Fitting a minibinder to an IclR-type helix-turn-helix domain

How can a small helical protein cover a surface that mixes greasy side chains, positive charges and exposed backbone? This site on an HTH iclR-type domain-containing protein from Asticcacaulis presents all three. Covering hydrocarbon is generally favorable, but polar groups that lose their water need new partners.

Target sequence: MIKDTDVQTKSVSGSQTLVRGLMIVEAVASGLVTLNDIAERAGLARSTAYRLASTLVEQGYLSVAPRDAGGGGYRLGDKFLRLSQQANGANG

Starting binder, 89 residues: PSEAEVERRARRLVERALEFLEDVLGPESVREKLRDPSKRRFLERVARRVARSERPEEKERLLYKAALDVFAGGLDMRPVEEAVDRALA

The predicted pose of the binder on its target:
């Protein structure tokens, strides 16, 4: 019996922290609201996901809120709209 | 506010904080953290501070952030309580 040789090259993008933050944003944009689901989608430990998500909340890219008419948990923050409007206003 | 009113408000605030934590972390994760009874006592202490403050409905966010910092972030309870005290001052 001959063993298969499995060459695995793990390519990591230049900035793991940036990629991980963008994955969290994308997970929230897809409708995930709990920290556990977001962390699982992003392939992160929960504490790592919490620290990154907290930075994103501080910067306005996410929000997290208690239950109300829209439900509790994470959602996209207003920063994306503001940046899009600034870019359009600068062109106008 | 009377001490009875503060206690009533604090109990409601703790219930809301636990519901919020369950929404963000899932009920199993919250139950696991609450095996350490100091975690519930932490929520109670912060909730009492908020309940005694002026306009406690506007200050509920301090409790929610403190709860996430400890339950999700693993931060030490004492520094988080000190940060709440500063924010309420």
């Amino acid at each position: 019996m001959i063993k298969d040789t499995d060459v695995q090259t793990k390519s990591v993008s230049g900035s793991q922290t940036l990629v991980r933050g963008l994955m969290i944003v994308e997970a929230v944009a897809s409708g995930l609201v709990t920290l556990n689901d977001i962390a699982e989608r992003a392939g992160l430990a929960r504490s790592t996901a919490y620290r990154l998500a907290s930075t994103l909340v501080e910067q306005g890219y996410l929000s997290v809120a208690p239950r109300d008419a829209g439900g509790g948990g994470y959602r996209l923050g207003d920063k994306f709209l503001r940046l899009s409007q600034q870019a359009n206003g600068a062109n106008g | 506010p009377s001490e009875a009113e503060v206690e009533r408000r604090a109990r409601r605030l703790v219930e809301r904080a636990l519901e919020f934590l369950e929404d963000v972390l899932g009920p199993e994760s919250v139950r696991e953290k609450l095996r350490d009874p100091s975690k519930r006592r932490f929520l109670e202490r912060v909730a009492r501070r908020v309940a005694r403050s002026e306009r406690p409905e506007e200050k509920e966010r301090l409790l929610y952030k403190a709860a996430l910092d400890v339950f999700a972030g693993g931060l030490d309870m004492r520094p988080v309580e000190e940060a709440v005290d500063r924010a309420l001052a």

Every structure and binding outcome here comes from computed models of the complex, not from measurement.

The target offers Leu35, Asn36, Arg46 and Tyr50 on helices, Val64 and Tyr74 on strands, and a loop that includes Ala65, Pro66, Arg67 and Gly72. From here on, target residues are labelled as such, and all others belong to the binder. Each mutant is made from and compared with the reference, the best design so far, which is initially the starting binder.

Mutant 1. Will the target be bound less tightly after changing Leu25 to Tyr, Asp69 to Phe and Gly73 to Val? Prediction: Yes, far less tightly. In the reference, Leu25 on helix 1 rests against target Leu35. On helix 4, Asp69 hydrogen-bonds to target Tyr50 and Gly73 grazes it. All three replacements are larger and may crowd the interface, but the mutant has no reliable modelled position from which to read new contacts.

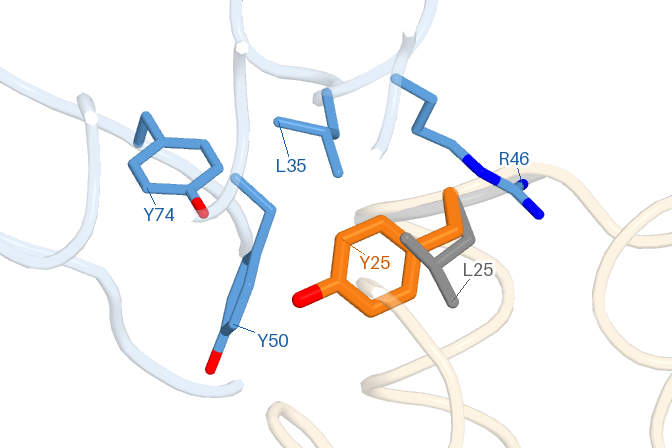
Leu25 to Tyr overlaid on the reference pose, with the old side chain gray, the new one orange and target Leu35, Arg46, Tyr50 and Tyr74 blue. In every panel, a dashed line is a polar contact in that particular model; some don't hold up in repeat predictions, and the text doesn't count them.

Mutant 2. If you tried Leu68 to Arg, what outcome for binding would you anticipate? Prediction: A large decline. Leu68 on helix 4 nestles against target Tyr50 and Val64. With arginine, no convincing complex emerges, plausibly because a charge is costly to bury against these hydrophobic surfaces.

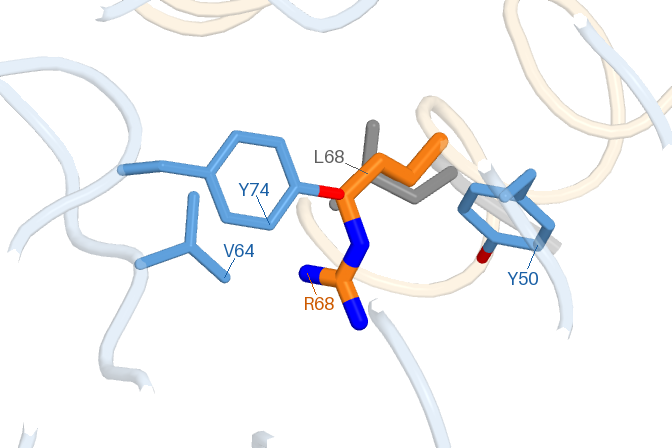
Leu68 to Arg, with target Tyr50, Val64 and Tyr74.

Mutant 3. Does changing Ser29 to Arg weaken binding? Prediction: Yes, greatly. Ser29 on helix 2 hydrogen-bonds to target Arg46. The mutant's placement is uncertain, but a long, positive side chain here probably both crowds and repels the target arginine.

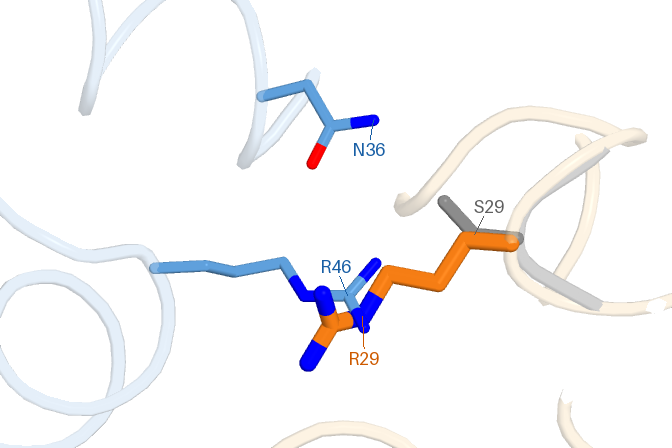
Ser29 to Arg on the reference pose, with target Asn36 and Arg46.

Mutant 4. Will the target be held less tightly after changing Phe20 to Asp, Ser29 to Tyr and Asp69 to Val? Prediction: Yes, much less tightly. Phe20 on helix 1 lies across target Val64, Ala65 and Pro66, while Ser29 and Asp69 supply hydrogen bonds. The new contacts cannot be established. Aspartate seems a poor substitute for a hydrophobic ring, though any of the changes could be responsible.

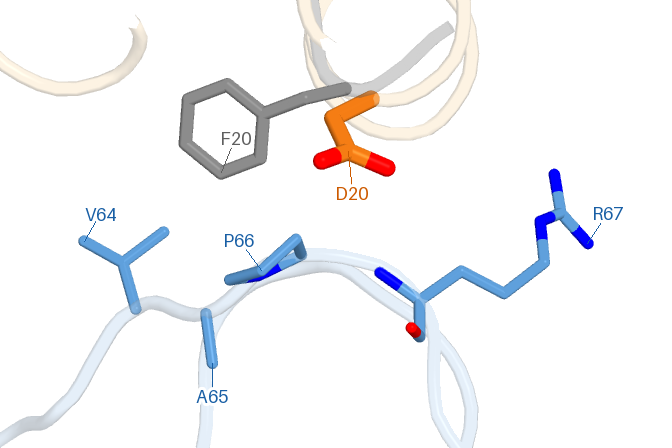
Phe20 to Asp on the reference pose, with target Val64, Ala65, Pro66 and Arg67.

Mutant 5. What would you anticipate from Val24 to Leu, Ser29 to Gln and Ala72 to His? Prediction: A steep decline in binding. Val24 on helix 1 touches target Tyr74 and forms a backbone-to-backbone hydrogen bond with target Leu35. Ala72 on helix 4 meets target Tyr50. Enlarging these residues and Ser29 may hold the proteins apart, although no dependable complex is available to confirm it.

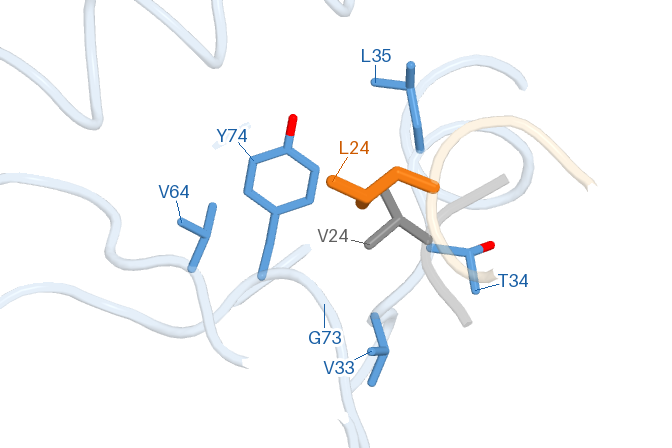
Val24 to Leu, with target Leu35, Val64 and Tyr74.

Mutant 6. Does combining Val24 to Met, Ser29 to Asp and Ala72 to Trp weaken binding? Prediction: Yes, severely. Aspartate might attract target Arg46, the partner of Ser29, but methionine and tryptophan need extra room beside target Tyr74 and Tyr50. The binding geometry is unresolved, so the aspartate's own effect stays unknown.

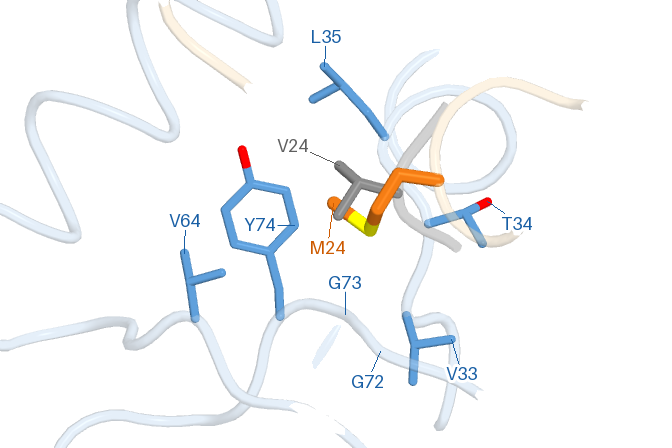
Val24 to Met, with target Leu35, Val64, Gly72 and Tyr74.

Mutant 7. Will binding be looser after changing Lys33 to Asp, Asp69 to Leu and Ala72 to Tyr? Prediction: Yes, far looser. Lys33 on helix 2 sits near the like charge of target Arg46, so an acid there is chemically reasonable. However, the other changes remove a hydrogen-bonding side chain and add bulk at target Tyr50. They may outweigh any benefit, though the mutant cannot be placed with confidence.

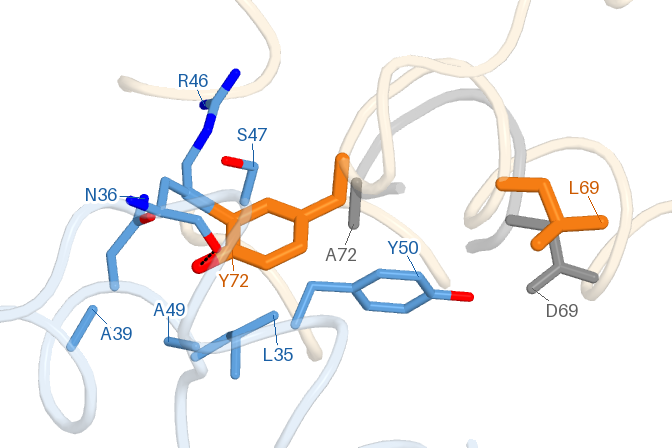
Ala72 to Tyr and Asp69 to Leu, with target Arg46, Ser47 and Tyr50.

Mutant 8. If you tried Leu68 to Phe, what would you expect for binding? Prediction: A large decline. Leucine's fit against target Tyr50 and Val64 gives way to an ill-defined complex. Since both phenylalanine and arginine fare badly here, size and shape appear to matter, and hydrophobicity alone seems insufficient.

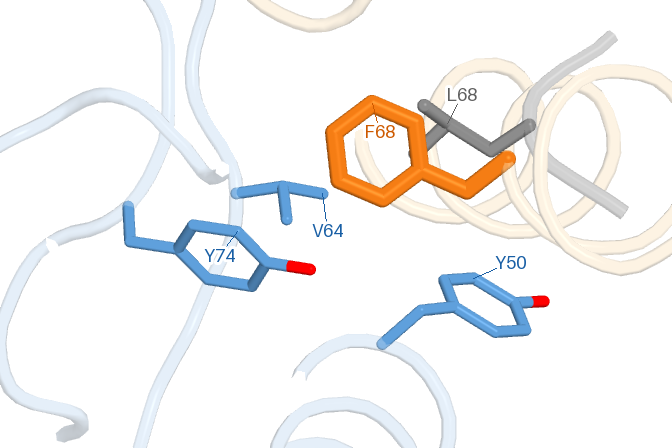
Leu68 to Phe, with target Tyr50, Val64 and Tyr74.

Mutant 9. Do Leu25 to Tyr, Leu68 to Met and Asp69 to Ile together weaken binding? Prediction: Yes, by a wide margin. The leucines that meet target Leu35, Tyr50 and Val64 are replaced, and isoleucine's side chain cannot hydrogen-bond to target Tyr50. No trustworthy arrangement results, and the three effects cannot be separated.

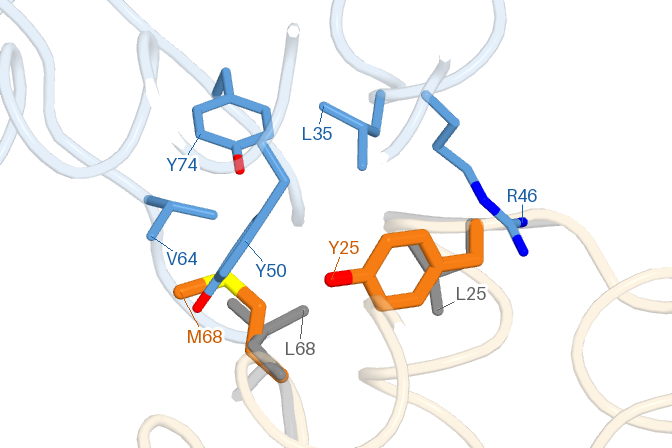
Leu25 to Tyr and Leu68 to Met on the reference pose, with target Leu35, Tyr50 and Val64.

Mutant 10. Will the target be bound less tightly after changing Asp23 to Leu, Val24 to Ala and Lys59 to Tyr? Prediction: Yes, far less tightly. Asp23 on helix 1 forms a salt bridge with target Arg67 and touches target Gly72, whereas Lys59 on helix 4 has no consistent partner. The new contacts are uncertain, but alanine may leave a gap where Val24 meets target Tyr74.

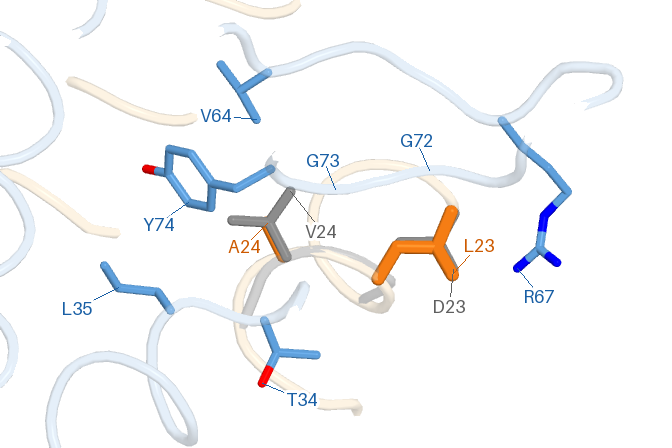
Asp23 to Leu and Val24 to Ala on the reference pose, with target Leu35, Arg67 and Tyr74.

Mutant 11. What outcome would you anticipate from Asp69 to Leu alone? Prediction: A sharp decline in binding. Asp69 hydrogen-bonds to target Tyr50 through both side chain and backbone, and with leucine the binder finds no settled position. The two residues branch similarly, which points to the lost polar group as the likely cause.

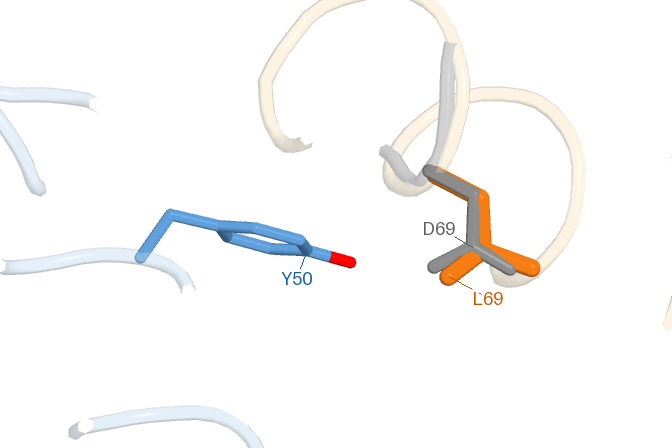
Asp69 to Leu on the reference pose, with target Tyr50.

Mutant 12. Does combining Pro1 to Met, Asp23 to Glu and Tyr64 to Glu weaken binding? Prediction: Yes, greatly. Pro1, at the chain's tip, makes no lasting target contact. Position 23 keeps its charge but gains length near target Arg67, and helix 4 loses the Tyr64 ring that leans on target Pro66. That loss may matter, but the modelled complex is too uncertain to tell.

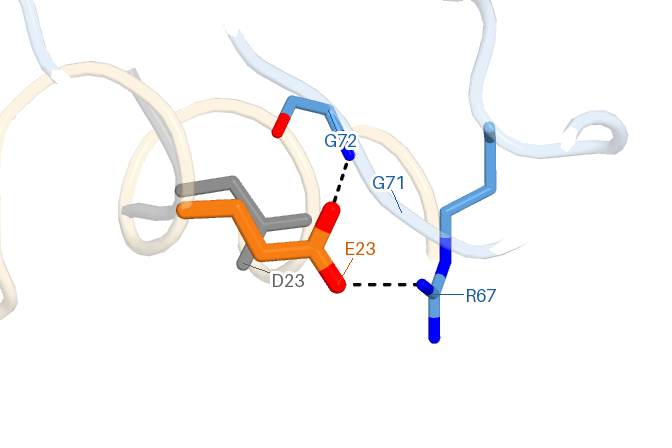
Asp23 to Glu, with target Arg67, Gly71 and Gly72.

Mutant 13. Will the target be held less tightly after changing Asp69 to Tyr? Prediction: Yes, much less tightly. Tyrosine could in principle stack on or hydrogen-bond to target Tyr50, yet no credible interface replaces the original. Together with the leucine result, this suggests that the position needs aspartate's short reach, its charge, or both.

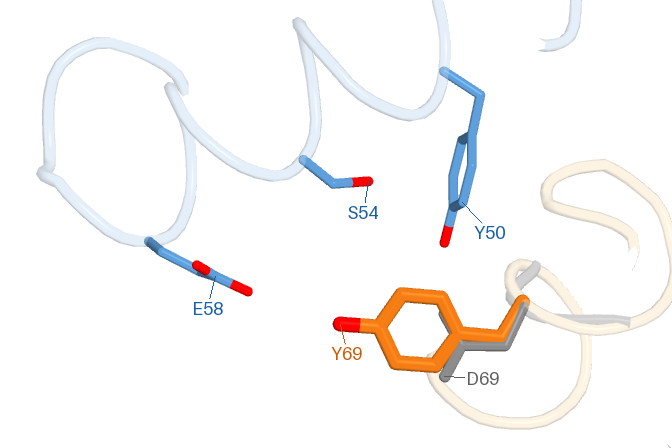
Asp69 to Tyr on the reference pose, with target Tyr50, Ser54 and Glu58.

Mutant 14. If you tried Lys33 to Tyr, Lys65 to Leu and Gly73 to Leu, what would you anticipate? Prediction: A large decline in binding. The positive charge near target Arg46 goes, and leucines replace two helix 4 residues that only brush target Tyr50. The mutant's orientation is unclear, and such light original contacts do not explain so large a loss.

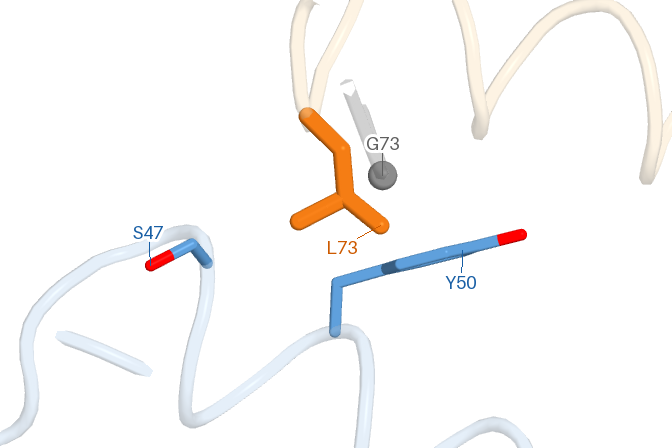
Gly73 to Leu, with target Ser47 and Tyr50.

Mutant 15. Do Glu19 to Arg, Phe20 to Tyr and Leu25 to Ala weaken binding? Prediction: Yes, severely. On helix 1, Glu19 pairs with target Arg67, which arginine would tend to repel. Tyrosine adds a hydroxyl to the ring beside target Val64, and alanine offers target Leu35 less surface. Without a well-defined complex, each remains a possible cause.

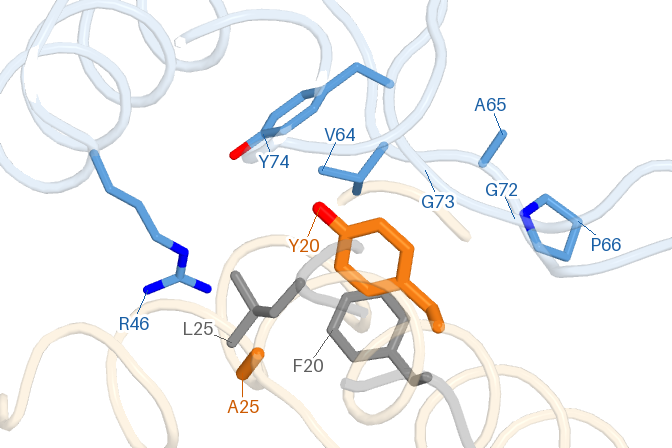
Phe20 to Tyr and Leu25 to Ala, with target Arg46, Val64, Pro66 and Tyr74.

Mutant 16. Will the target be bound less tightly after changing Lys33 to Glu? Prediction: No, more tightly. Lysine puts a positive charge close to target Arg46, whereas glutamate forms a salt bridge with it. The backbone of Phe71 also gains a hydrogen bond to that arginine. The change is made alone, so it earns the credit, most likely for turning repulsion into attraction. This mutant replaces the starting binder as the reference.

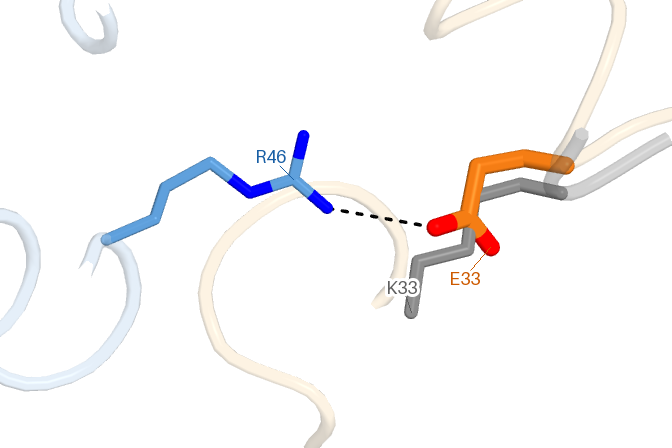
Lys33 to Glu, with target Arg46.

Mutant 17. If you added Arg16 to Tyr, Phe20 to Trp and Asp23 to Asn, what outcome for binding would you anticipate? Prediction: An improvement. All three lie on helix 1. Arg16 has no regular partner, but Tyr16 rests against target Arg67. Trp20 keeps the contact with target Val64, packs against target Arg67 in place of target Pro66, and hydrogen-bonds to the backbone of target Ala65, which phenylalanine's ring, having no NH, cannot do. Asn23 still touches target Gly72 but gives up the salt bridge and packing with target Arg67.

Elsewhere, Val24 gains contact with target Val64. Leu25 reaches target Arg46, and its hydrogen bond with target Asn36 becomes backbone-to-backbone. Tyr64 leaves target Pro66, and Asp69 loses its backbone bond to target Tyr50. Aromatic packing around target Arg67 may more than repay the lost salt bridge, but no single change can be credited. All three are kept.

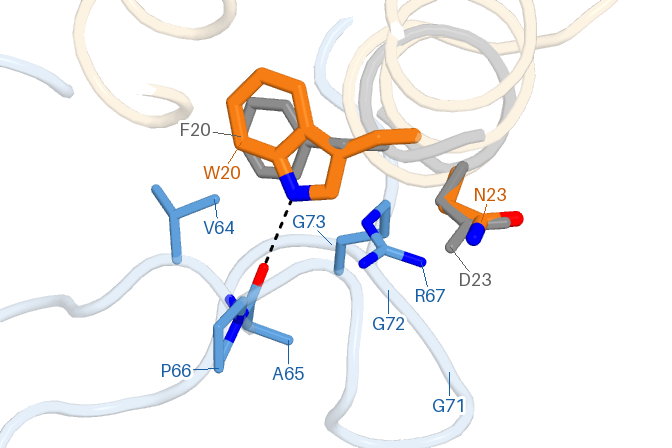
Asp23 to Asn and Phe20 to Trp, with target Val64, Ala65, Arg67 and Gly72.

The best design overall is mutant 17, carrying Arg16 to Tyr, Phe20 to Trp, Asp23 to Asn and Lys33 to Glu. It is predicted to bind far better than the starting binder, with a confidently modelled interface.

Final binder: PSEAEVERRARRLVEYALEWLENVLGPESVREELRDPSKRRFLERVARRVARSERPEEKERLLYKAALDVFAGGLDMRPVEEAVDRALA

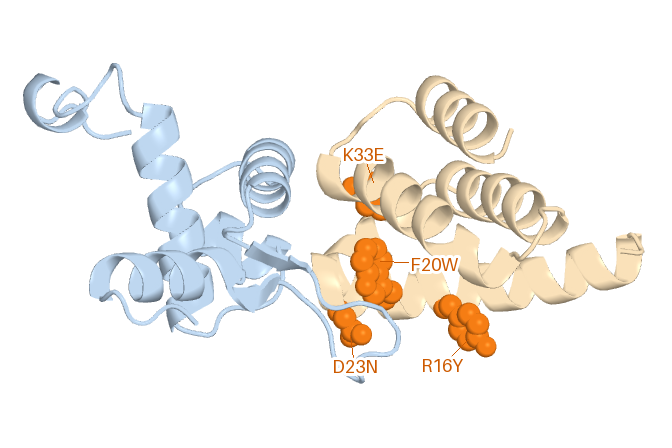
The final complex, with the target pale blue, the binder pale orange and side chains that differ from the start as orange spheres.

What does this target want from a binder? The predictions favor different partners for the site's two arginines. Target Arg46 suits an acidic Glu33 and a small, hydrogen-bonding Ser29, which also bonds to target Asn36 in the final model. Target Arg67 suits aromatic neighbors: Tyr16, Trp20 and Tyr64 all lie against it, with Tyr64 adding a hydrogen bond and Trp20 bonding to the nearby target backbone. In that setting, a neutral Asn23 is accepted beside target Gly72.

Across the rest of the site, the predictions favor keeping the original fit. Aliphatic Val24 and Leu25 provide packing while their backbone pairs with that of target Leu35 and Asn36. Target Tyr50 is met by aliphatic Leu68, short and acidic Asp69, and small Ala72. Single changes argue against positive charge at positions 29 and 33, arginine or phenylalanine at 68, and leucine or tyrosine at 69. Extra bulk at 24, 25, 72 and 73 also looks unfavorable, though that evidence comes only from combined changes.